# Reading a nanobody interface on LolA, one edit at a time

The target is the outer membrane lipoprotein carrier protein LolA from Pseudomonadota, and the binder is a nanobody. All structures and binding effects here are computed, not measured, so experiments could disagree with them. Residues are numbered sequentially along each chain as shown.

Target sequence: MYKLILFILVSVNLYSEDSISSINKLINNNLNFFQTTNSGFDEINSKGRLVRNKDFIEITIDFPSKEKYILRDSIIEIYDYEFNQSQIIEINDDNSFLFDFLTNGIDAEEVNNMNENSFTILKNDNQFIVNIISEKSFSISYNDNMDYKNLIVFEVLK

Starting nanobody, the first lead: QVQLQESGGGLVQPGGSLRLSCAASGFTFSDALLRWYRQAPGEEREFVAFIVGSFDNTNYADSVKGRFTISRDNGKNTLYLQMNSLKPEDTAVYFCVATGVDELDSWGQGTQVTVSS

In silico complex, binder last:
């Protein structure tokens, strides 16, 4: 009786559902992040934070240049403080990847492959790899539309 | 194929130091998110530290901050963990973990660290 109960509580299905649930809980926070972008020749690093508000997400890049992104509804407002310029972009299939993750999290139907704390997501023929690093940290990696390799590490902001 | 091999574990007294190494092959080492995890008997795996990017951006679990230092040598495809001021609660199997842009994470087989008087 006791051994059978313990066996039932340690279900084989826990990893797949728990991993997706865990990353979705982490995504739904204010976050610090560090991003590397590799062209195969050069590496560009950036740092910033993501702050969730009632109706929009604010992303601030502190390094290498100060930028701000406001994600609201179906648009992205971009402010470049170095050149004192702004731009508004509509979200479409080509640029919606991170917006979808930040807004809606991960849908189990999008998961293609899985390890214990790591899984691949296929969306619009693009592949994204997600890793749960700790109870407070996760990463996303992908090739962008310029074929640059991106790796973003997120950490929950206190 | 990705290969990770840890070494440098052993028995050490409280307050002592050890340096772990992880030799890597089969992926672009300099582009990867490189991590150390540990697992004590009967416990779940616990994050220890990561290093990523050309400026060696690092992060540590609160339990090891100030005592452990993660580093790497891209010329040797080797990840390191310098462990100072070791405590009995640091006793665990330590794992090297790598995640490249195009692949799921890969785990080494681990090296035992035992901190005991």
């Amino acid at each position: 009786m006791y051994k059978l109960i313990l066996f039932i509580l340690v279900s084989v299905n826990l990893y797949s559902e728990d991993s997706i649930s865990s990353i979705n809980k982490l995504i739904n926070n204010n976050l610090n992040f560090f991003q590397t972008t590799n062209s195969g020749f050069d590496e560009i690093n950036s740092k910033g934070r993501l702050v969730r508000n009632k109706d929009f997400i604010e992303i601030t890049i502190d390094f290498p240049s100060k930028e701000k992104y406001i994600l609201r509804d179906s648009i992205i407002e971009i402010y470049d403080y170095e050149f004192n310029q702004s731009q508004i972009i509509e979200i479409n299939d080509d640029n919606s990847f991170l917006f979808d993750f930040l807004t809606n999290g991960i849908d189990a139907e999008e998961v293609n492959n899985m390890n214990e704390n790591s899984f691949t997501i296929l969306k619009n023929d693009n592949q994204f790899i997600v890793n749960i690093i700790s109870e407070k940290s996760f990463s996303i990696s992908y090739n962008d539309n310029m074929d640059y390799k991106n790796l973003i590490v997120f950490e929950v902001l206190k | 194929q990705v290969q990770l091999q840890e070494s440098g574990g052993g028995l050490v007294q409280p307050g002592g130091s050890l340096r772990l190494s992880c030799a890597a092959s089969g992926f672009t080492f300099s582009d990867a998110l490189l991590r150390w995890y540990r697992q004590a008997p009967g416990e779940e795996r616990e994050f220890v530290a990561f290093i990523v990017g050309s400026f060696d951006n690092t992060n540590y679990a609160d339990s090891v901050k100030g005592r452990f230092t993660i580093s790497r040598d891209n010329g040797k495809n080797t990840l390191y963990l310098q462990m100072n001021s070791l405590k009995p609660e640091d006793t665990a199997v330590y794992f090297c973990v790598a995640t490249g842009v195009d692949e799921l994470d890969s785990w080494g087989q681990g090296t035992q660290v035992t901190v005991s008087s």

## Gly53 to Arg with Leu104 to Met

What happens when Gly53 in CDR2 becomes Arg while Leu104 in CDR3 becomes Met? Predicted binding is reduced, and the current lead stays. Gly53 only grazes the target's Phe34, Thr36, Glu43 and Asn45. Arg53 gains a salt bridge with Glu43, but the backbone hydrogen bond from the binder's Ser54 to Glu43 disappears. Met104 keeps Met114 and Ser118 but loses Asn115 and Phe119. The new charge pairing apparently does not make up for these losses, though the pair cannot be separated.

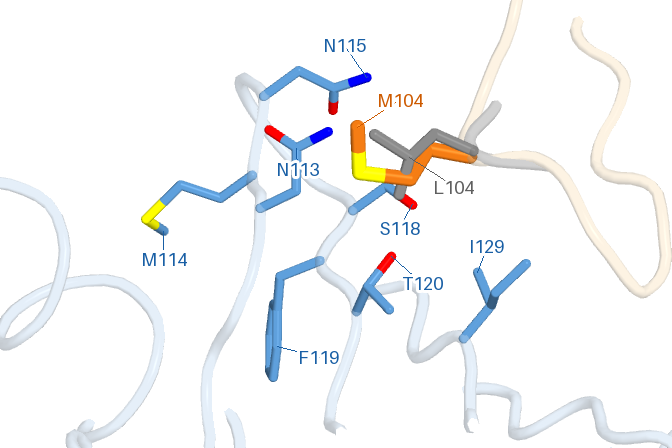
Close-up of Leu104 to Met near the target's Met114, Ser118 and Phe119, with the old side chain gray, the new one orange and the target's residues blue. Throughout, dashed lines are the polar contacts of just the one model drawn; only those that persist from model to model count as bonds in the text.

## Gly100 to Trp with Leu104 to Asp

Both edits sit in CDR3: Gly100 takes on a large aromatic ring, and Leu104 takes on a negative charge. How does the loop respond? The modelled interface deteriorates sharply, so the lead is kept. Gly100 lies lightly against the target's Ile129 and Ser141, while Leu104 rests on Met114, Asn115, Ser118 and Phe119. The model finds no reliable placement for either new side chain. A charge among partly nonpolar neighbors may be costly, but Trp100 could be equally responsible.

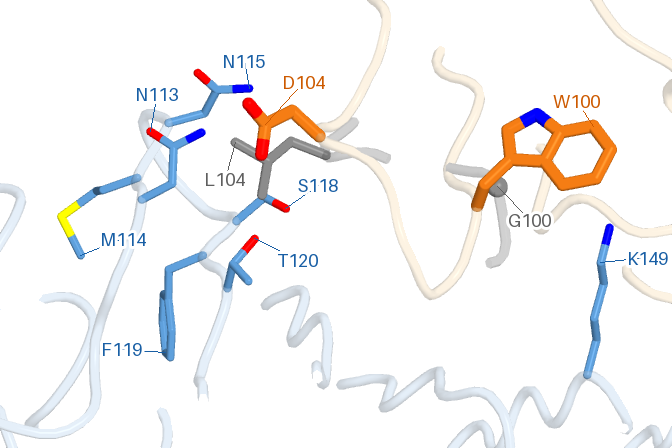
Close-up of Leu104 to Asp and Gly100 to Trp, laid onto the earlier design's pose, near the target's Met114, Ser118, Phe119 and Lys149.

## Leu33 to Ser

Leu33 is in CDR1. What if it becomes the small, polar Ser? This edit is computed to be strongly unfavorable, and the lead does not change. Leu33 packs against the target's Ile133 and Val153, two nonpolar side chains. Ser33 has no dependable modelled position, so its contacts cannot be read. With a single edit, the loss belongs to this position; the likely reason is that Ser offers too little nonpolar surface.

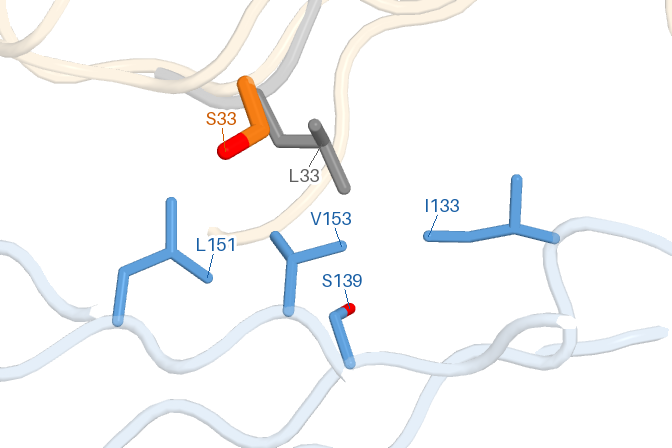
Close-up of Leu33 to Ser, laid onto the earlier design's pose, near the target's Ile133, Leu151 and Val153.

## Val52 to Trp

Can Val52, in the middle of CDR2, give way to the much larger Trp? Predicted binding is essentially unchanged, and the lead stays. Val52 touches the target's Phe34 and Leu151. Trp52 reaches Asn32, Phe33, Phe34, Val153 and Glu155, but the binder also settles into a different pose. The wider contact brings no computed gain, perhaps because the shift gives up as much as the ring adds.

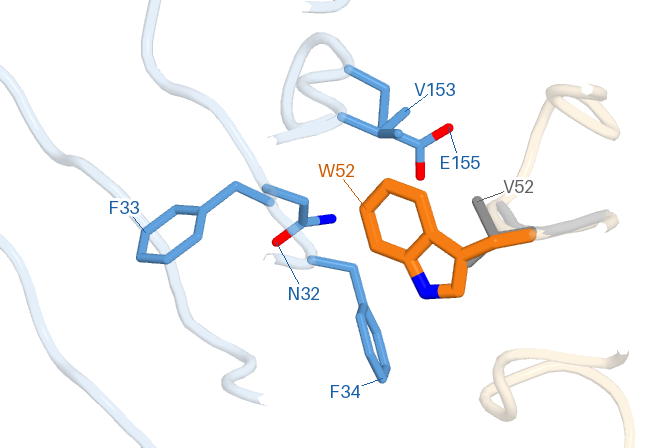
Close-up of Val52 to Trp, with the old binder laid onto the new pose, near the target's Phe33, Phe34, Val153 and Glu155.

## Gly53 to Thr

Back to Gly53, now edited alone. Does a modest, uncharged side chain suit the spot? Predicted binding is reduced, so Gly53 remains in the lead. Gly53 skims Phe34, Thr36, Glu43 and Asn45 on the target, whereas Thr53 cannot be placed with confidence. Since Thr is small and neutral, charge is not needed to explain the loss; the added bulk itself may be the difficulty.

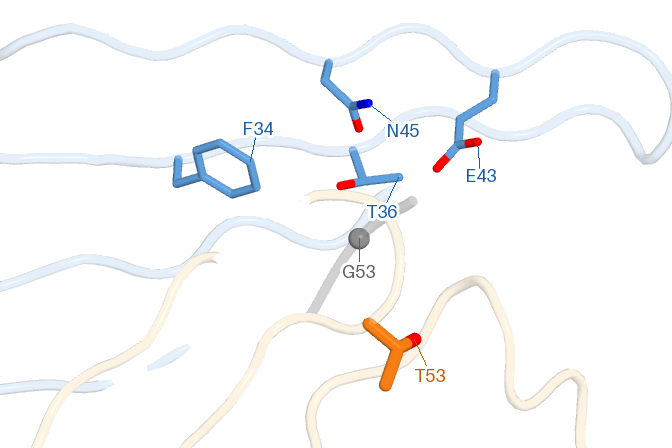
Close-up of Gly53 to Thr near the target's Phe34, Thr36, Glu43 and Asn45.

## Asp105 to Tyr

Near the end of CDR3, Asp105 becomes Tyr, trading a compact charge for a large aromatic ring. Is that a good exchange? It is computed to be unfavorable, and the lead is retained. Asp105 makes a backbone hydrogen bond to the target's Asn115 and packs against Ser118. Tyr105 merely brushes Asn115. Its size probably prevents the loop from keeping the earlier fit.

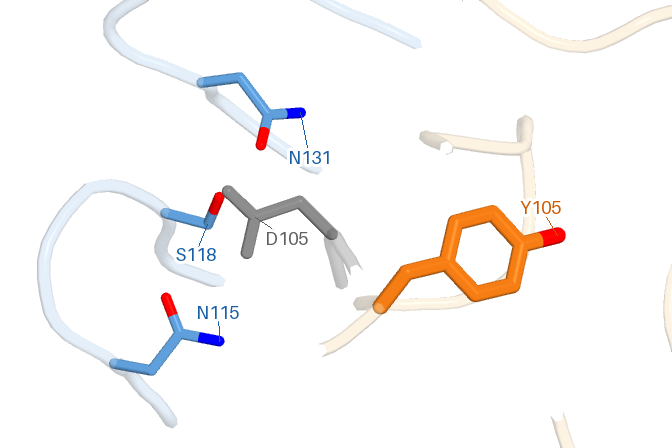
Close-up of Asp105 to Tyr near the target's Asn115, Ser118 and Asn131.

## Phe55 to Val

Phe55 is in CDR2. What does trimming its aromatic ring to the smaller, still nonpolar Val do? The modelled interface improves, and the Val55 design becomes the current lead. Phe55 packs against the target's Asn45 and Phe63. Val55 keeps Asn45, exchanges Phe63 for Phe34, and is accompanied by a new backbone hydrogen bond from the binder's Ser54 to Asn45. The smaller side chain may simply let CDR2 sit better here.

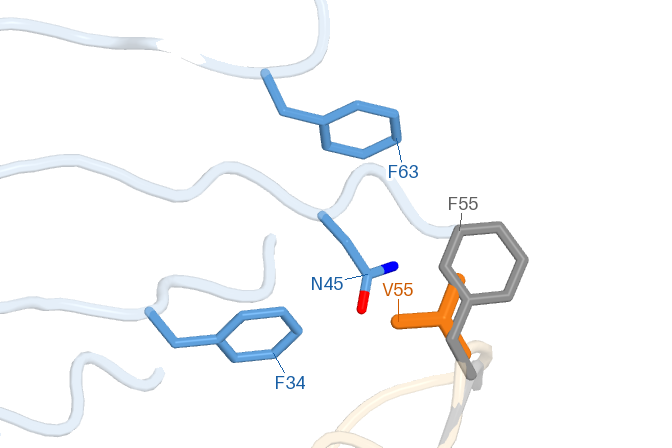
Close-up of Phe55 to Val near the target's Phe34, Asn45 and Phe63.

## Val52 to Thr

Val52 returns, this time becoming Thr, which is similar in size but more polar. Does the difference matter? Predicted binding falls heavily, and the lead keeps Val52. Thr52 still touches the target's Leu151 but no longer Phe34. Elsewhere, the binder's Leu33 loses Val153, and Ser54 loses its backbone hydrogen bond to Glu43. As the sizes are close, polarity beside nonpolar target residues is the likelier problem.

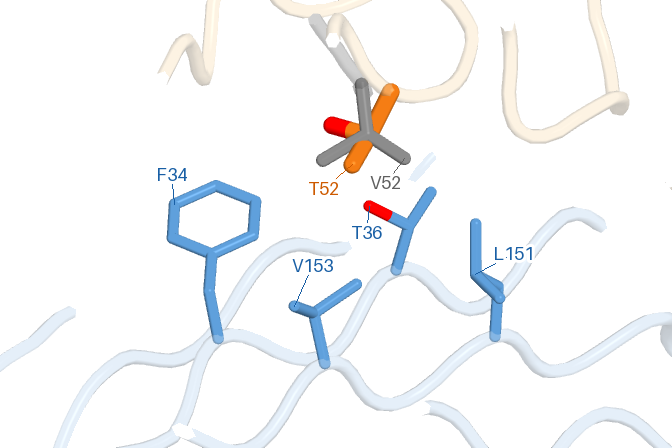
Close-up of Val52 to Thr near the target's Phe34, Leu151 and Val153.

## Glu103 to Asp with Leu104 to Asn

Two neighbors in CDR3 change together: Glu103 shortens to Asp, and Leu104 becomes the polar Asn. How much does the loop tolerate? The pair is computed to be very unfavorable, leaving the lead in place. Glu103 has only a light touch on the target's Ile129, which Asp103 does not hold. Asn104 grazes residues where Leu104 packs against Met114, Ser118 and Phe119. Nearby, Val101 loses Ser141 and Tyr142, and Asp102 loses its hydrogen bond to Asn143. The damage spreads along the loop, but its source cannot be assigned to one edit.

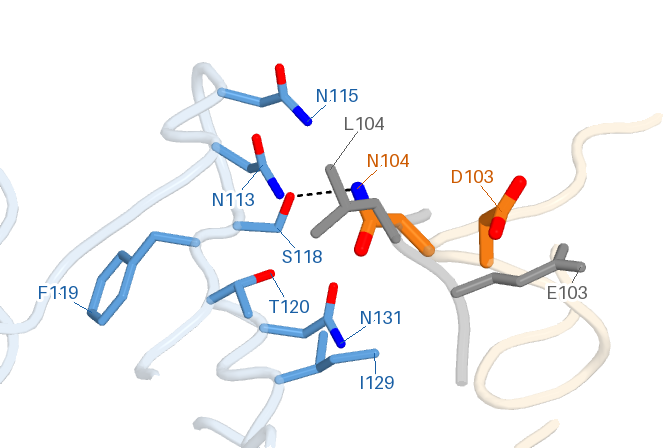
Close-up of Leu104 to Asn and Glu103 to Asp near the target's Asn115, Ser118, Phe119 and Ile129.

## Gly53 to Leu with Asp105 to Gly

Here CDR2 gains a nonpolar side chain at Gly53, while CDR3 loses one altogether at Asp105. Do the two changes balance? Predicted binding is greatly reduced, and the lead stands. Both original residues touch the target lightly: Gly53 around Phe34, Thr36, Glu43 and Asn45, and Asp105 around Asn115, Ser118 and Asn131. Neither replacement has a trustworthy modelled position, so the contacts do not show which edit costs more.

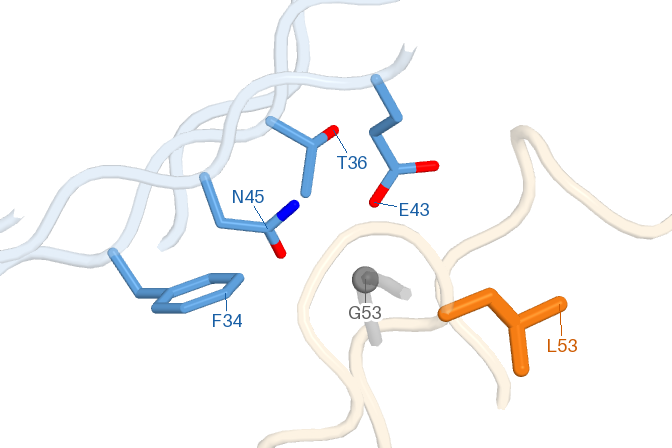
Close-up of Gly53 to Leu, laid onto the earlier design's pose, near the target's Phe34, Thr36, Glu43 and Asn45.

## Asn57 to Tyr with Leu104 to Arg

Asn57 in CDR2 becomes the aromatic Tyr, and Leu104 in CDR3 becomes the positively charged Arg. What is the net effect? There is almost none in predicted binding, so the lead is not replaced. Tyr57 keeps the target's Phe34 and adds Lys47. Arg104 gives up Met114 and Phe119 but forms side-chain hydrogen bonds with Ser118 and with the backbones of Asn113 and Ser118. Gains and losses may cancel, since polar contacts replace nonpolar ones.

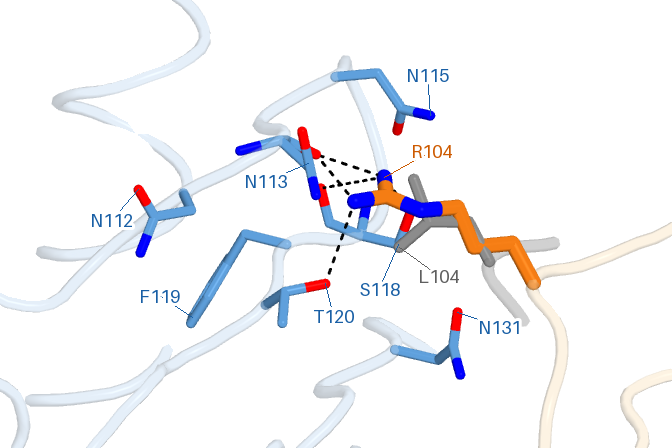
Close-up of Leu104 to Arg near the target's Asn113, Ser118 and Phe119.

## Leu33 to Phe with Ser54 to Gly

Leu33 now grows into Phe, while Ser54 in CDR2 loses its side chain to become Gly. Can CDR1 and CDR2 absorb both? The modelled interface deteriorates badly, and the lead is unchanged. Leu33 packs on the target's Ile133, Leu151 and Val153; Ser54 forms backbone and side-chain hydrogen bonds to Glu43 and Asn45. The model cannot place either new residue securely. Gly54 certainly has no side chain for hydrogen bonding, but how much Phe33 contributes is unknown.

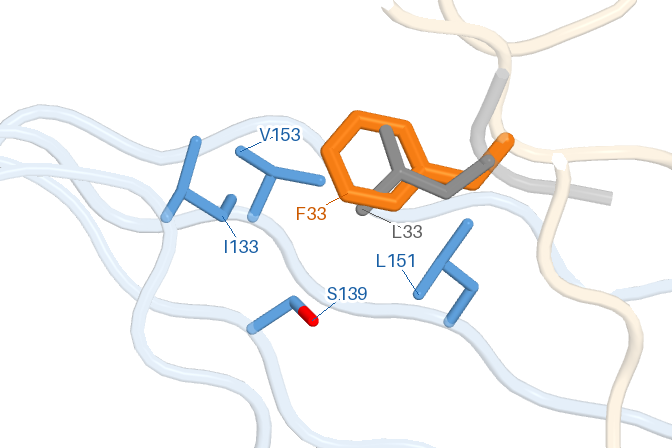
Close-up of Leu33 to Phe near the target's Ile133, Leu151 and Val153.

## Ser54 to His with Asn57 to Phe

Both edits enlarge CDR2 side chains, with His at 54 and Phe at 57. Does more ring surface help? Predicted binding drops a long way, and the lead remains. His54 holds on to the target's Glu43 but loses the hydrogen bonds to Asn45. Phe57 keeps Phe34 and adds Glu155, while Val55 loses Asn45. The bulkier His may disturb the compact Ser54 arrangement, though Phe57 could share the blame.

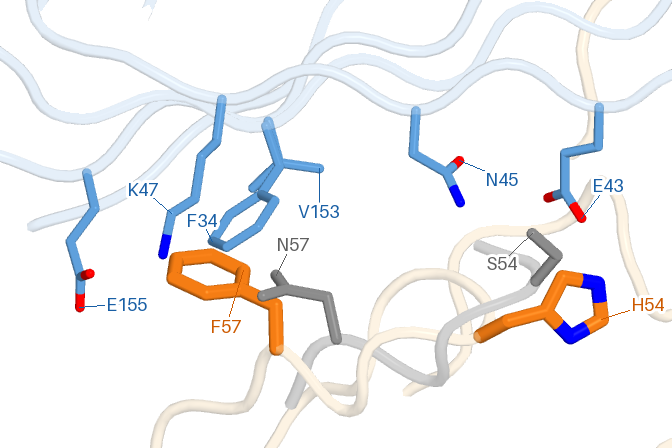
Close-up of Ser54 to His and Asn57 to Phe near the target's Phe34, Glu43, Asn45 and Glu155.

## Asp31 to Ser with Asn57 to Tyr

Asp31 in CDR1 becomes the neutral Ser, and Asn57 in CDR2 again becomes Tyr. What does this combination do? It is computed to be favorable, and the design carrying both edits becomes the current lead. Asp31 hydrogen-bonds to the target's Asn38 but lies near the like-charged Glu43; Ser31 only grazes Asn38 and Leu151. Tyr57 packs against Phe34 and Lys47 and hydrogen-bonds to Glu155. Relief of the charge clash is a plausible reason, as is Tyr57's wider contact, but the two are not isolated.

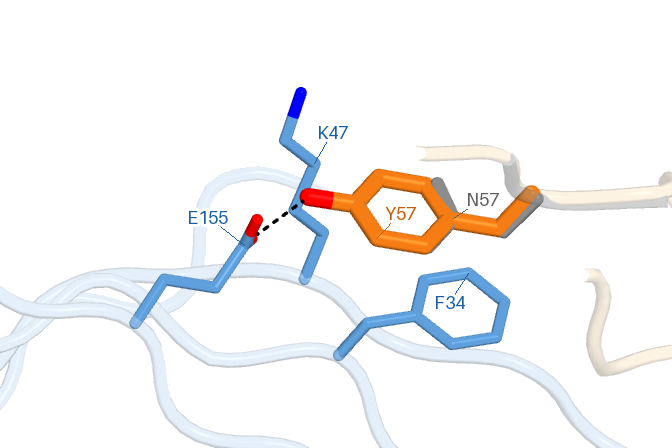
Close-up of Asn57 to Tyr near the target's Phe34, Lys47 and Glu155.

## Gly100 to Gln with Val101 to Pro

In CDR3, Gly100 gains a polar side chain and Val101 becomes the rigid Pro. How does the loop fare? Predicted binding is reduced, so the lead keeps both original residues. Gln100 touches the target's Ser141 as faintly as Gly100 does. Val101 makes a backbone hydrogen bond to Ser141 and packs against Ser141, Tyr142 and Lys149, whereas Pro101 keeps only Lys149. The contact losses center on position 101, although Gln100 is not ruled out.

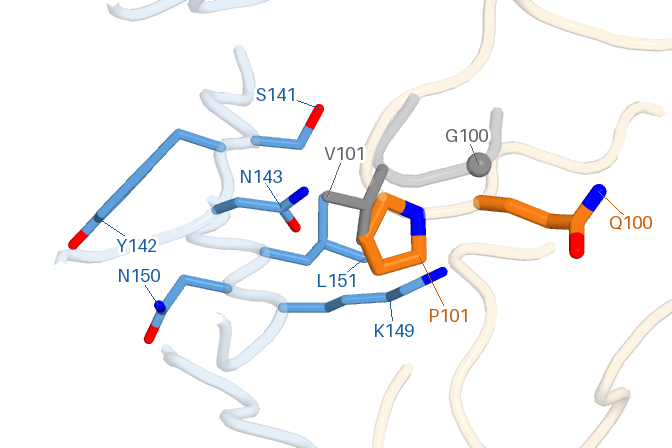
Close-up of Val101 to Pro and Gly100 to Gln near the target's Ser141, Tyr142 and Lys149.

## Leu104 to Gly

What if Leu104 is edited alone, and its side chain removed entirely? Predicted binding stays about level, and the lead keeps Leu104. Leu104 packs on the target's Ser118 and Phe119; Gly104 just grazes Ser118 and Asn131, and the binder's Val101 loses Tyr142. Despite that thinner contact, the computed cost is negligible, which suggests that Leu104's nonpolar surface adds little here.

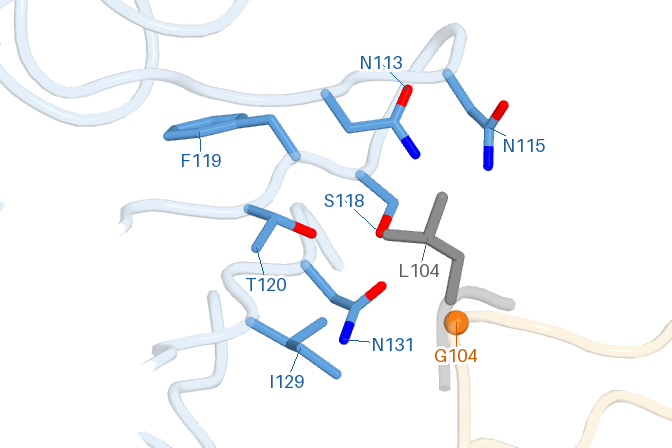
Close-up of Leu104 to Gly near the target's Ser118, Phe119 and Asn131.

## Ser31 to Gly

Finally for CDR1, does Ser31 need its small polar side chain? Replacing it with Gly leaves predicted binding about the same, and the lead is kept. Ser31 grazes the target's Asn38 and Leu151; Gly31 grazes Thr36 and Glu43. The binder's Leu33 loses Ile133, and Val101 loses its backbone hydrogen bond to Ser141, yet the contacts do not explain why these losses cost nothing. Both residues are small and neutral, which may be why they are interchangeable.

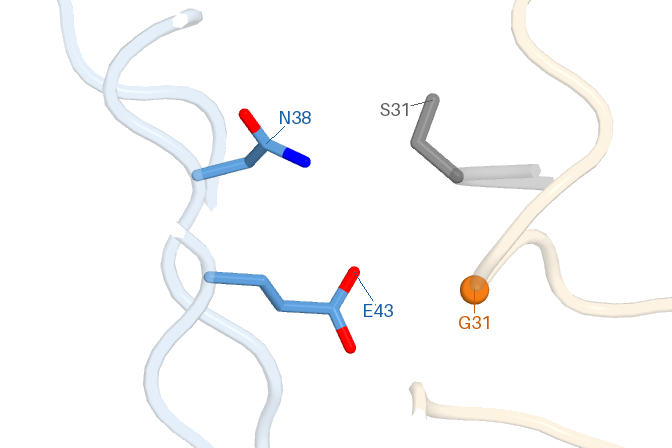
Close-up of Ser31 to Gly near the target's Asn38 and Glu43.

## The final design

The best design carries Asp31 to Ser, Phe55 to Val and Asn57 to Tyr. Its predicted binding is far better than that of the starting nanobody.

Final nanobody: QVQLQESGGGLVQPGGSLRLSCAASGFTFSSALLRWYRQAPGEEREFVAFIVGSVDYTNYADSVKGRFTISRDNGKNTLYLQMNSLKPEDTAVYFCVATGVDELDSWGQGTQVTVSS

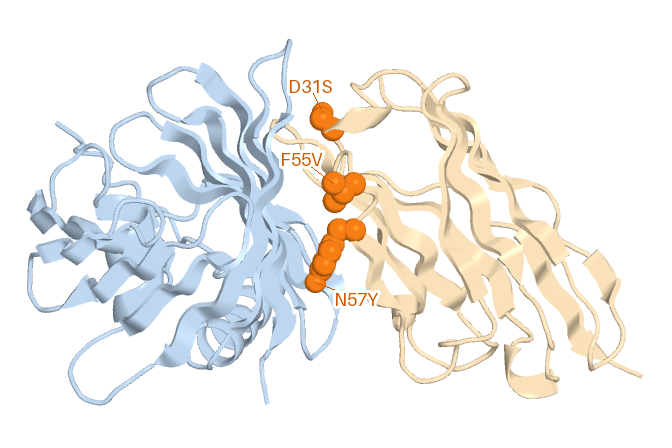
The whole final complex, with the target pale blue, the binder pale orange and the side chains that differ from the start shown as orange spheres.

## What this target wants from a binder

The predictions favor a nonpolar center. Leu33 meets Ile133 and Val153, and Ser is a poor substitute; Phe33 fails only alongside another edit, so it remains open. Val52 suits Phe34, Trp is tolerated, and Thr is not. At 55, Val is preferred to Phe.

Around that center, small and polar residues matter. Gly53 is best left alone, as every replacement tried accompanies a loss. Ser54 reaches Glu43 and Asn45 through hydrogen bonds, and both designs that change it do much worse, though always with a second edit. Position 31 favors a small, neutral residue near Glu43. Tyr57 is promising for its contacts with Phe34, Lys47 and Glu155, but its own share of the gain is unproven.

In CDR3, the predictions favor keeping Val101 against Ser141, Tyr142 and Lys149, and Asp105 beside Ser118, where Tyr does worse. Position 104 is more forgiving: Gly is neutral, and Arg is neutral alongside Tyr57. The poor results with Met, Asp and Asn there all involve partner edits. Arg35, Tyr37, Phe47, Phe50 and Asn59 also line the modelled interface, but they are never varied, so their importance is untested. The main things to avoid are bulk at Gly53, polarity at Leu33 or Val52, and a large ring at Asp105.